# Designing a minibinder for a DinB-like protein

The target is a DinB-like domain-containing protein from Paenibacillus.

Target sequence: MSEIIESKDQLLEQFSEWISCVKKLNEYGEDVWNEEIAEGKWSLREIVSHMMLWDKYFFETAIEKIYKEEKLTITHQDFDEFNDKAKEYGKRTSIEELGEQSIDIREQIIQHIRKLSEEAYLASYMDSGEPFHIPQYLQDFIWHDQHHMGQLNDFIERH

Starting binder sequence: RERSLREELAELRRRLREYIEEFERLLEEARNDPDDDRIQDRLPFALMQIRQYARAIKAIEEEL

This is the structural model for those sequences.
Amino acid sequence: MSEIIESKDQLLEQFSEWISCVKKLNEYGEDVWNEEIAEGKWSLREIVSHMMLWDKYFFETAIEKIYKEEKLTITHQDFDEFNDKAKEYGKRTSIEELGEQSIDIREQIIQHIRKLSEEAYLASYMDSGEPFHIPQYLQDFIWHDQHHMGQLNDFIERH
Amino acid sequence: RERSLREELAELRRRLREYIEEFERLLEEARNDPDDDRIQDRLPFALMQIRQYARAIKAIEEEL
């Protein structure tokens, strides 16, 4: 019996769970989206914006580039500065737009990765000066998704 | 090709050391304030960066 690293299809299925989560969140109105998910924590709106903008960043700098066979443009990001900008974006963007953008960008990432050859999917990319490996990226962001979805599920159960 | 890989390996190792030091600073901050949400949000991304660099280094080492 071989030990199996999760397949591309298995990772993409897990990665898509955020889309289902956002579709459920779209059933709630402005008051719910503006509420802190727990005392002193980010609001639902801020979490969705945070997730969407990190997806957009990696799509534009890495995933789309790999698909087009172009040089990756990943740069070092200050986490706190990026997240502050993501929260500001969430404040000025309608919940309808945030939900739509979140679903669209995650779907784009999934479809682009699904279309890659196995070689392109498994490659280690270093041409931007920042390393990037798609399976590791998926594993890391699935963990990140699960953290926030756990918070959001608890929040929604109270509503 | 081999010389270019060794130069890339050296740069990756240097950056990995910097990211490990940053992770250690975050752990020290977490020890001092374990419930600080800013630190709890930063730790996963710092670890992700370390893992990406470590994987890249291993891939080059296997080619050499």

The structures and binding effects below are all predictions, plausible but not measured.

## Along target residues 124 to 144

Does R to P at position 15, in the binder's helix 1, raise predicted binding? It doesn't; binding is about flat, so the starting sequence remains the working design, the one each variant must beat. Proline gives up the arginine's hydrogen bond to the backbone of target G129. Meanwhile, binder D41 gains hydrogen bonds to target H50, N83 and H144, which may offset the loss.

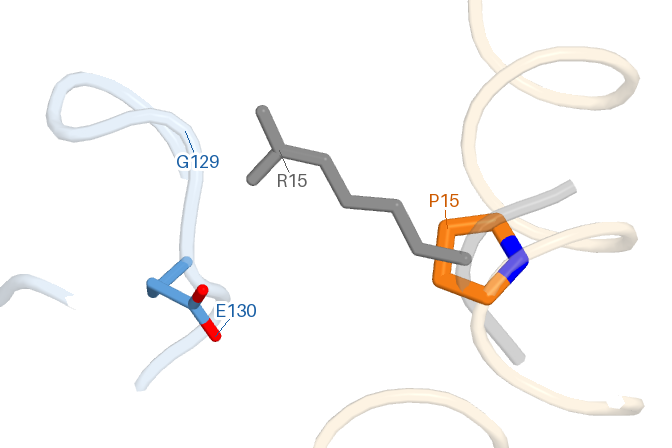
R to P at position 15 near target G129 and E130, with the old side chain gray, the new one orange and target residues blue. Each close-up shows one of several predicted models, with close polar atoms joined by dashes; the description keeps to bonds found in a majority of the models.

Is M to K at position 48, in helix 2, harmful or helpful? Harmful, the prediction suggests, and the substitution is dropped. Methionine packs against target D140 and F141, whereas the lysine variant cannot be placed on the target with confidence. Despite the nearby acid, this spot probably suits a nonpolar side chain better than a charge.

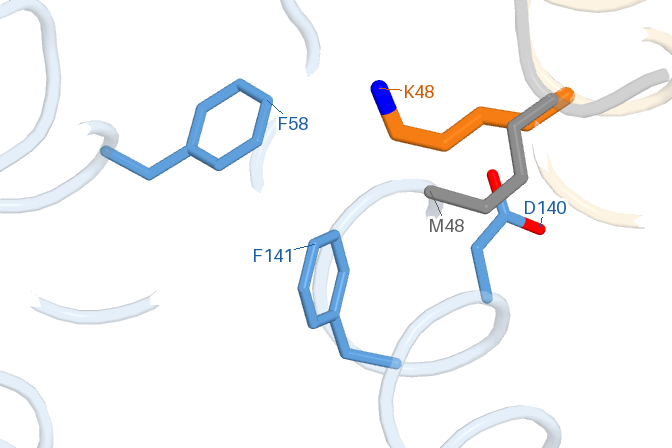
M to K at position 48, with target F58, D140 and F141.

Would A to L at position 56 and A to R at position 59, late in helix 2, change how the binder holds the target? No, predicted binding is essentially the same, and neither is kept. Leucine retains the alanine's contact with target M126 but loses target P131. Arginine forms a hydrogen bond to target S124, which alanine only grazes. The changes may cancel, or both may matter little.

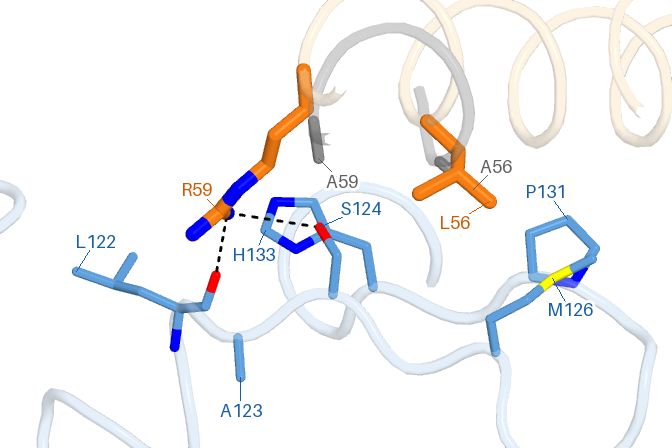
A to L at position 56 and A to R at position 59, with target S124, M126, P131 and H133.

Do E to K at position 8, in helix 1, and R to A at position 55, in helix 2, raise predicted binding? They do, and both enter the working design. Lysine only brushes target M126, where glutamate packs against it. Alanine stays against target H133 but lacks the arginine's hydrogen bond to target Q136. These thinner contacts do not explain the gain, and neither substitution can be credited alone.

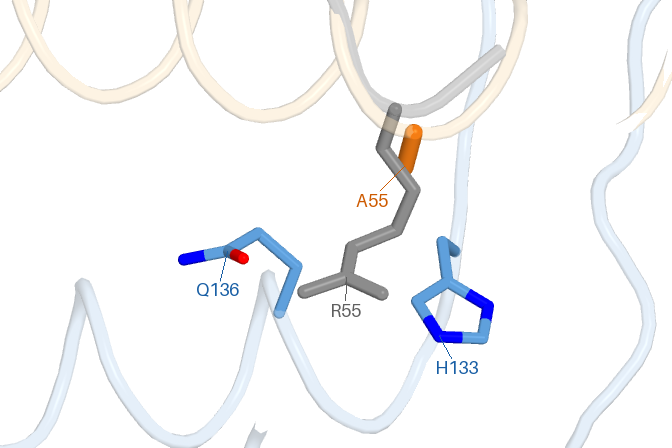
R to A at position 55, with target H133 and Q136.

Are P to N at position 44 and Y to R at position 53, both in helix 2, harmful or helpful? Harmful, by the prediction, so both are discarded. Asparagine keeps the proline's contact with target W143 but not target H144. Arginine stays on target P131 and replaces the tyrosine's hydrogen bond and packing at target E130 with a salt bridge. Binder F45 also loses target H144, and binder Q49 its hydrogen bond to target H76. The new charge pair seems not to repay these losses.

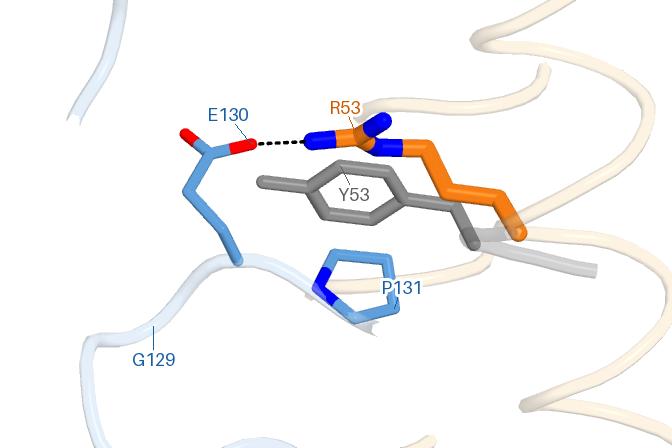
Y to R at position 53, with target G129, E130 and P131.

## Early helix 2 and its surroundings

Would Y to Q at position 19, in helix 1, and D to A at position 37, at the start of helix 2, alter binding? Yes, the variant is predicted to bind more weakly and is set aside. Tyrosine lightly touches target H76 and E130, while glutamine finds no stable partner. Aspartate packs on target K41 and W42 and forms a salt bridge with the lysine; alanine merely grazes the tryptophan. Losing that charge pair is a plausible cost, though position 19 may contribute.

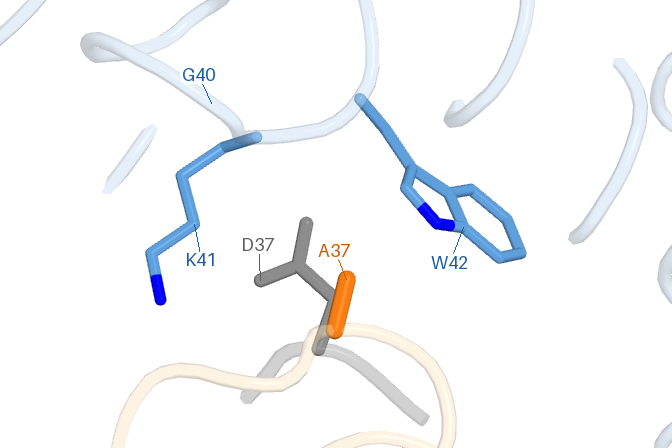
D to A at position 37, with target G40, K41 and W42.

Do Y to H at position 19 and F to W at position 45, in helix 2, raise predicted binding? They don't; they lower it, and the working design stands. Histidine loses the tyrosine's light contacts. Phenylalanine sits among target W54, F79, F141 and H144, whereas tryptophan keeps W54 and F79 and reaches target F58 instead of the others. The larger ring may fit this aromatic pocket less well.

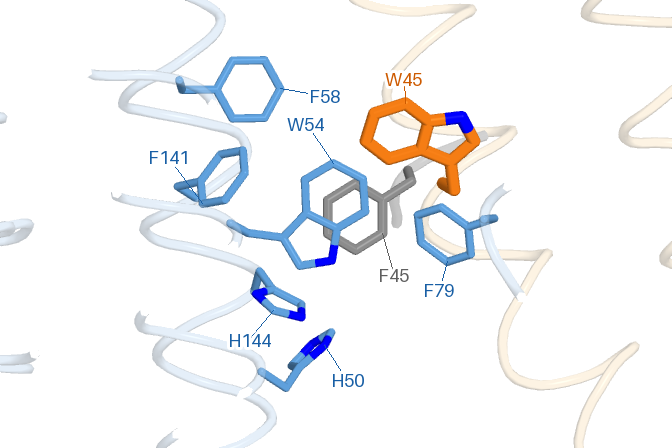
F to W at position 45, with target H50, W54, F58, F79, F141 and H144.

Are F to M at position 45 and Y to F at position 53 harmful or helpful? Harmful in the model, so neither is kept. Methionine touches target W54 and F79 but misses F141 and H144, perhaps because a flexible chain fills the pocket less fully than a flat ring. Phenylalanine at 53 stays on target P131 but, lacking the hydroxyl, loses its hold on target E130.

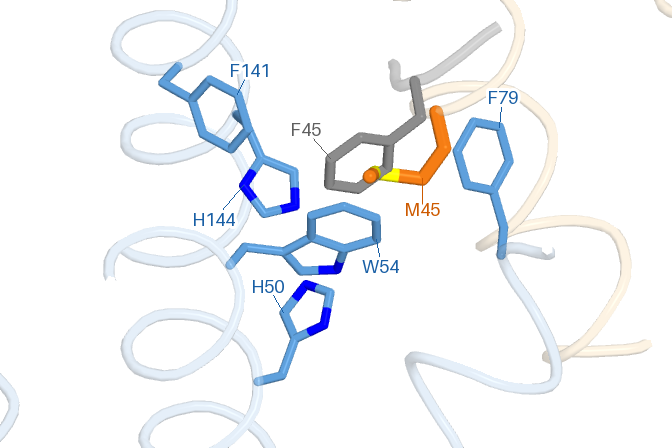
F to M at position 45, with target H50, W54, F79, F141 and H144.

Would D to E at position 41, in helix 2, make any difference? Yes, predicted binding is far stronger, and the glutamate joins the working design. Both acids pack on target W42, and the only added contact is between binder L47 and target W143, so the contacts leave the size of the gain unexplained. Possibly the extra methylene brings the carboxylate closer to the target's nearby histidines.

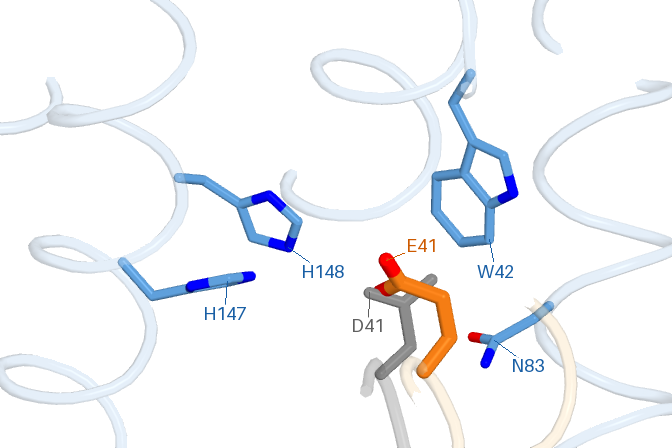
D to E at position 41, with target W42, N83, H147 and H148.

Do E to R at position 41 and F to N at position 45 raise predicted binding? They don't; they lower it sharply, and both are rejected. The model no longer settles on a reliable complex. One substitution reverses the charge beside target W42, and the other puts a small polar group where a ring packs on target H50, W54, F79, F141 and H144. Either could be disruptive.

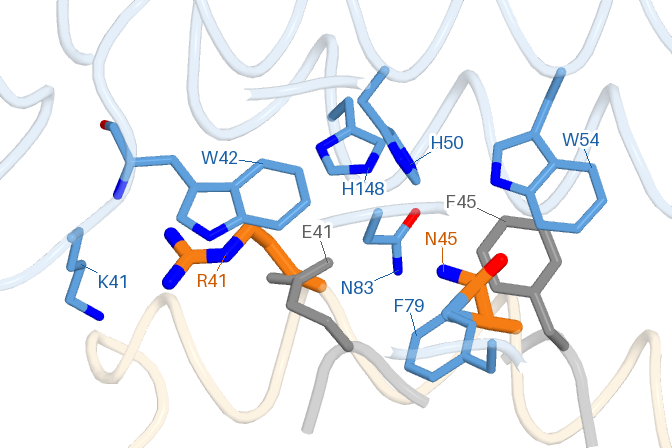
E to R at position 41 and F to N at position 45, with target W42, H50, W54, F79 and H148.

## Helix 1 and the length of helix 2

Are Y to W at position 19 and I to V at position 60, near the end of helix 2, harmful or helpful? Harmful, as modelled, and the working design is unchanged. Tryptophan packs on target H76 and F79, a closer contact than tyrosine makes, and valine still meets target M126. However, binder Q49 loses its hydrogen bond to target H76, and binder Y53 its packing on target E130. The same losses accompany Q and H at 19, so the tyrosine may help arrange its neighbors.

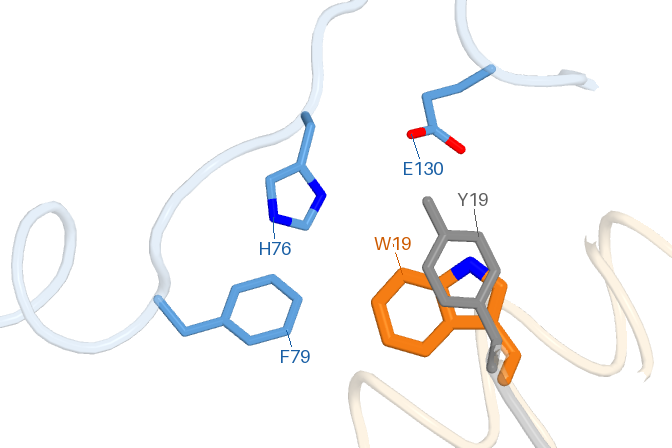
Y to W at position 19, with target H76, F79 and E130.

Would K to Q at position 8 together with F to M at position 45 change binding? Yes, it is predicted to be far weaker, and both are dropped. In the working design, the lysine now donates a hydrogen bond to the backbone of target M126, a residue glutamine hardly reaches. Methionine again holds only target W54 and F79, giving up H50, F141 and H144. Both losses may count.

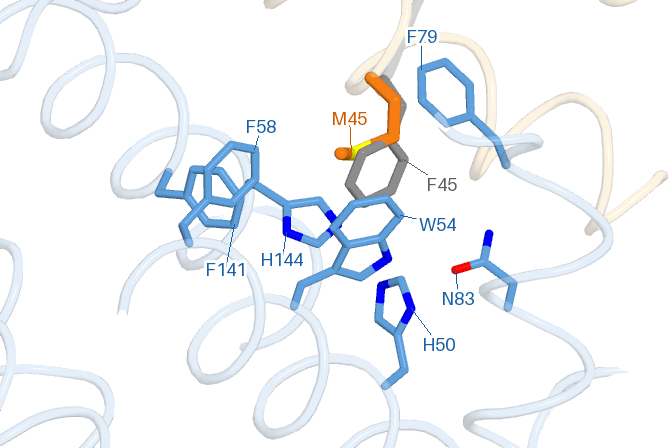
F to M at position 45, with target H50, W54, F79, F141 and H144.

Do Q to N at position 52 and I to M at position 60, both in helix 2, raise predicted binding? They don't; it falls steeply, so neither is adopted. Glutamine packs on target F132, H133 and Q136 and forms a hydrogen bond to the H133 backbone. Asparagine, presumably too short for that bond, rests on target P131 instead. Methionine loses the isoleucine's contact with target M126, so the two substitutions loosen the same stretch of target.

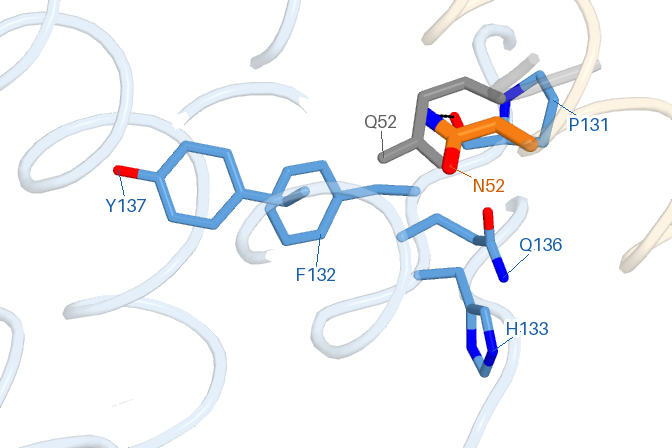
Q to N at position 52, with target P131, F132, H133 and Q136.

Are D to E at position 35, in the binder's loop, and A to V at position 55 harmful or helpful? Helpful, the model suggests, and both go into the working design. Glutamate just reaches target K41, whereas aspartate has no lasting contact. Valine adds packing on target Q136 to the alanine's contact with target H133, and binder Y19 gains a hydrogen bond to target E130. A little more reach at either position could account for the gain.

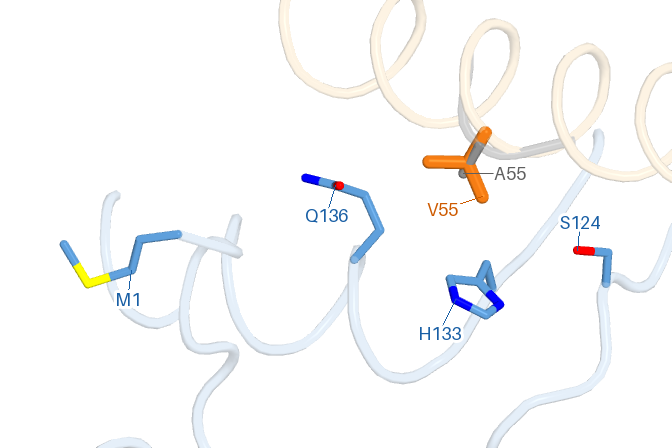
A to V at position 55, with target S124, H133 and Q136.

Would K to L at position 8 together with F to M at position 45 alter binding? Yes, the prediction is weaker binding, and the variant is left behind. Leucine cannot donate the lysine's hydrogen bond to the backbone of target M126 and scarcely touches that residue. Methionine once more misses target H50, F141 and H144. Its repeated poor showing with different partners points to position 45, although it is never tested alone.

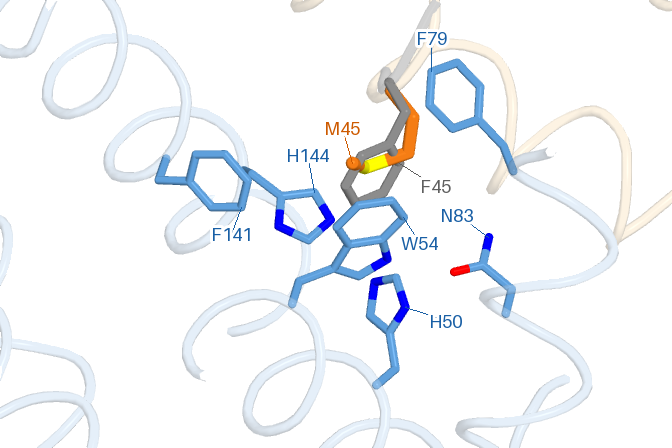
F to M at position 45, with target H50, W54, F79, F141 and H144.

## The flanks of helix 2 and the loop

Do R to V at position 42 and P to Y at position 44 raise predicted binding? They do, and the working design takes both. Valine packs on target F79 and D80, and binder R38 takes over the salt bridge to D80 from the replaced arginine. Proline touches only target W143, while tyrosine spreads over target W143, H144 and H147 and forms a hydrogen bond to H147. Removing a proline may also steady the helix, but the pair's contributions cannot be separated.

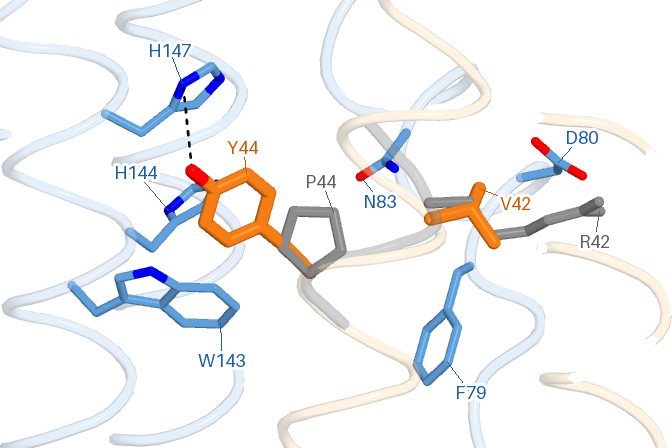
R to V at position 42 and P to Y at position 44, with target F79, D80, W143, H144 and H147.

Are E to D at position 35 and Y to F at position 53 harmful or helpful? Neither, as far as the prediction shows, so the working design stays. Aspartate keeps the backbone hydrogen bond to target K41 but loses the salt bridge that glutamate now makes. Phenylalanine still packs on target E130 and P131 without the hydrogen bond, and binder R15 gains a salt bridge to E130, perhaps compensating. The hydroxyl looks dispensable here, adding to the suspicion that the earlier variant with F53 suffers mainly from its M45.

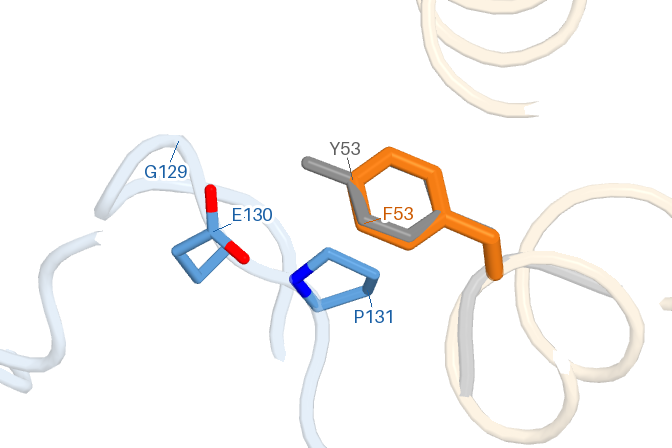
Y to F at position 53, with target G129, E130 and P131.

## What the target wants from a binder

The best design carries K8, E35, E41, V42, Y44 and V55, and is predicted to bind far better than the start.

Final binder sequence: RERSLREKLAELRRRLREYIEEFERLLEEARNDPEDDRIQEVLYFALMQIRQYAVAIKAIEEEL

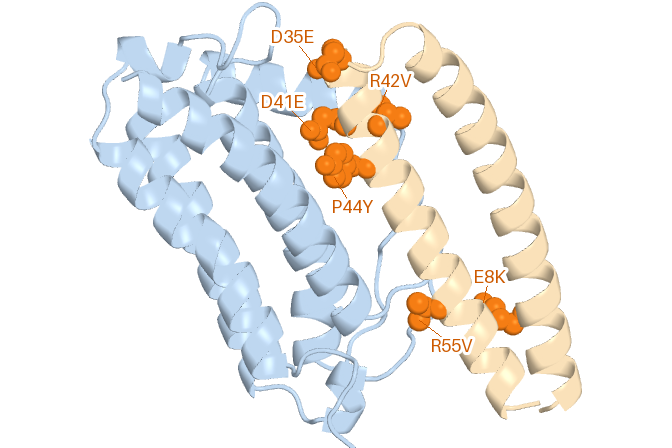
The whole final complex, with the target pale blue, the binder pale orange and side chains that differ from the start as orange spheres.

The predictions favor an interface carried by helix 2, with a nonpolar center. Binder F45 fills the pocket of target H50, W54, F79, F141 and H144, with binder M48 alongside. Glutamate at 41 gives the clearest single gain, and in the final model it forms hydrogen bonds to target H50, H144, H147 and H148. Around it, the favored pairing is a compact V42 against target F79 and D80 and an aromatic Y44 across target W143, H144 and H147.

At the loop end, the predictions favor acids at 35 and 37 facing target K41. Toward the other end, they favor Q52 reaching the backbone of target H133, a ring at 53 on target P131, a small nonpolar residue at 55, and K8 and I60 beside target M126. Binder Y19 appears worth keeping, while position 15 tolerates change, as do 56 and 59 together.

The predictions argue against lysine at 48, replacing F45, reversing the charge at 41, removing the acid at 37 and shortening Q52. Only the first of these is tested alone, so the others are inferences from paired substitutions.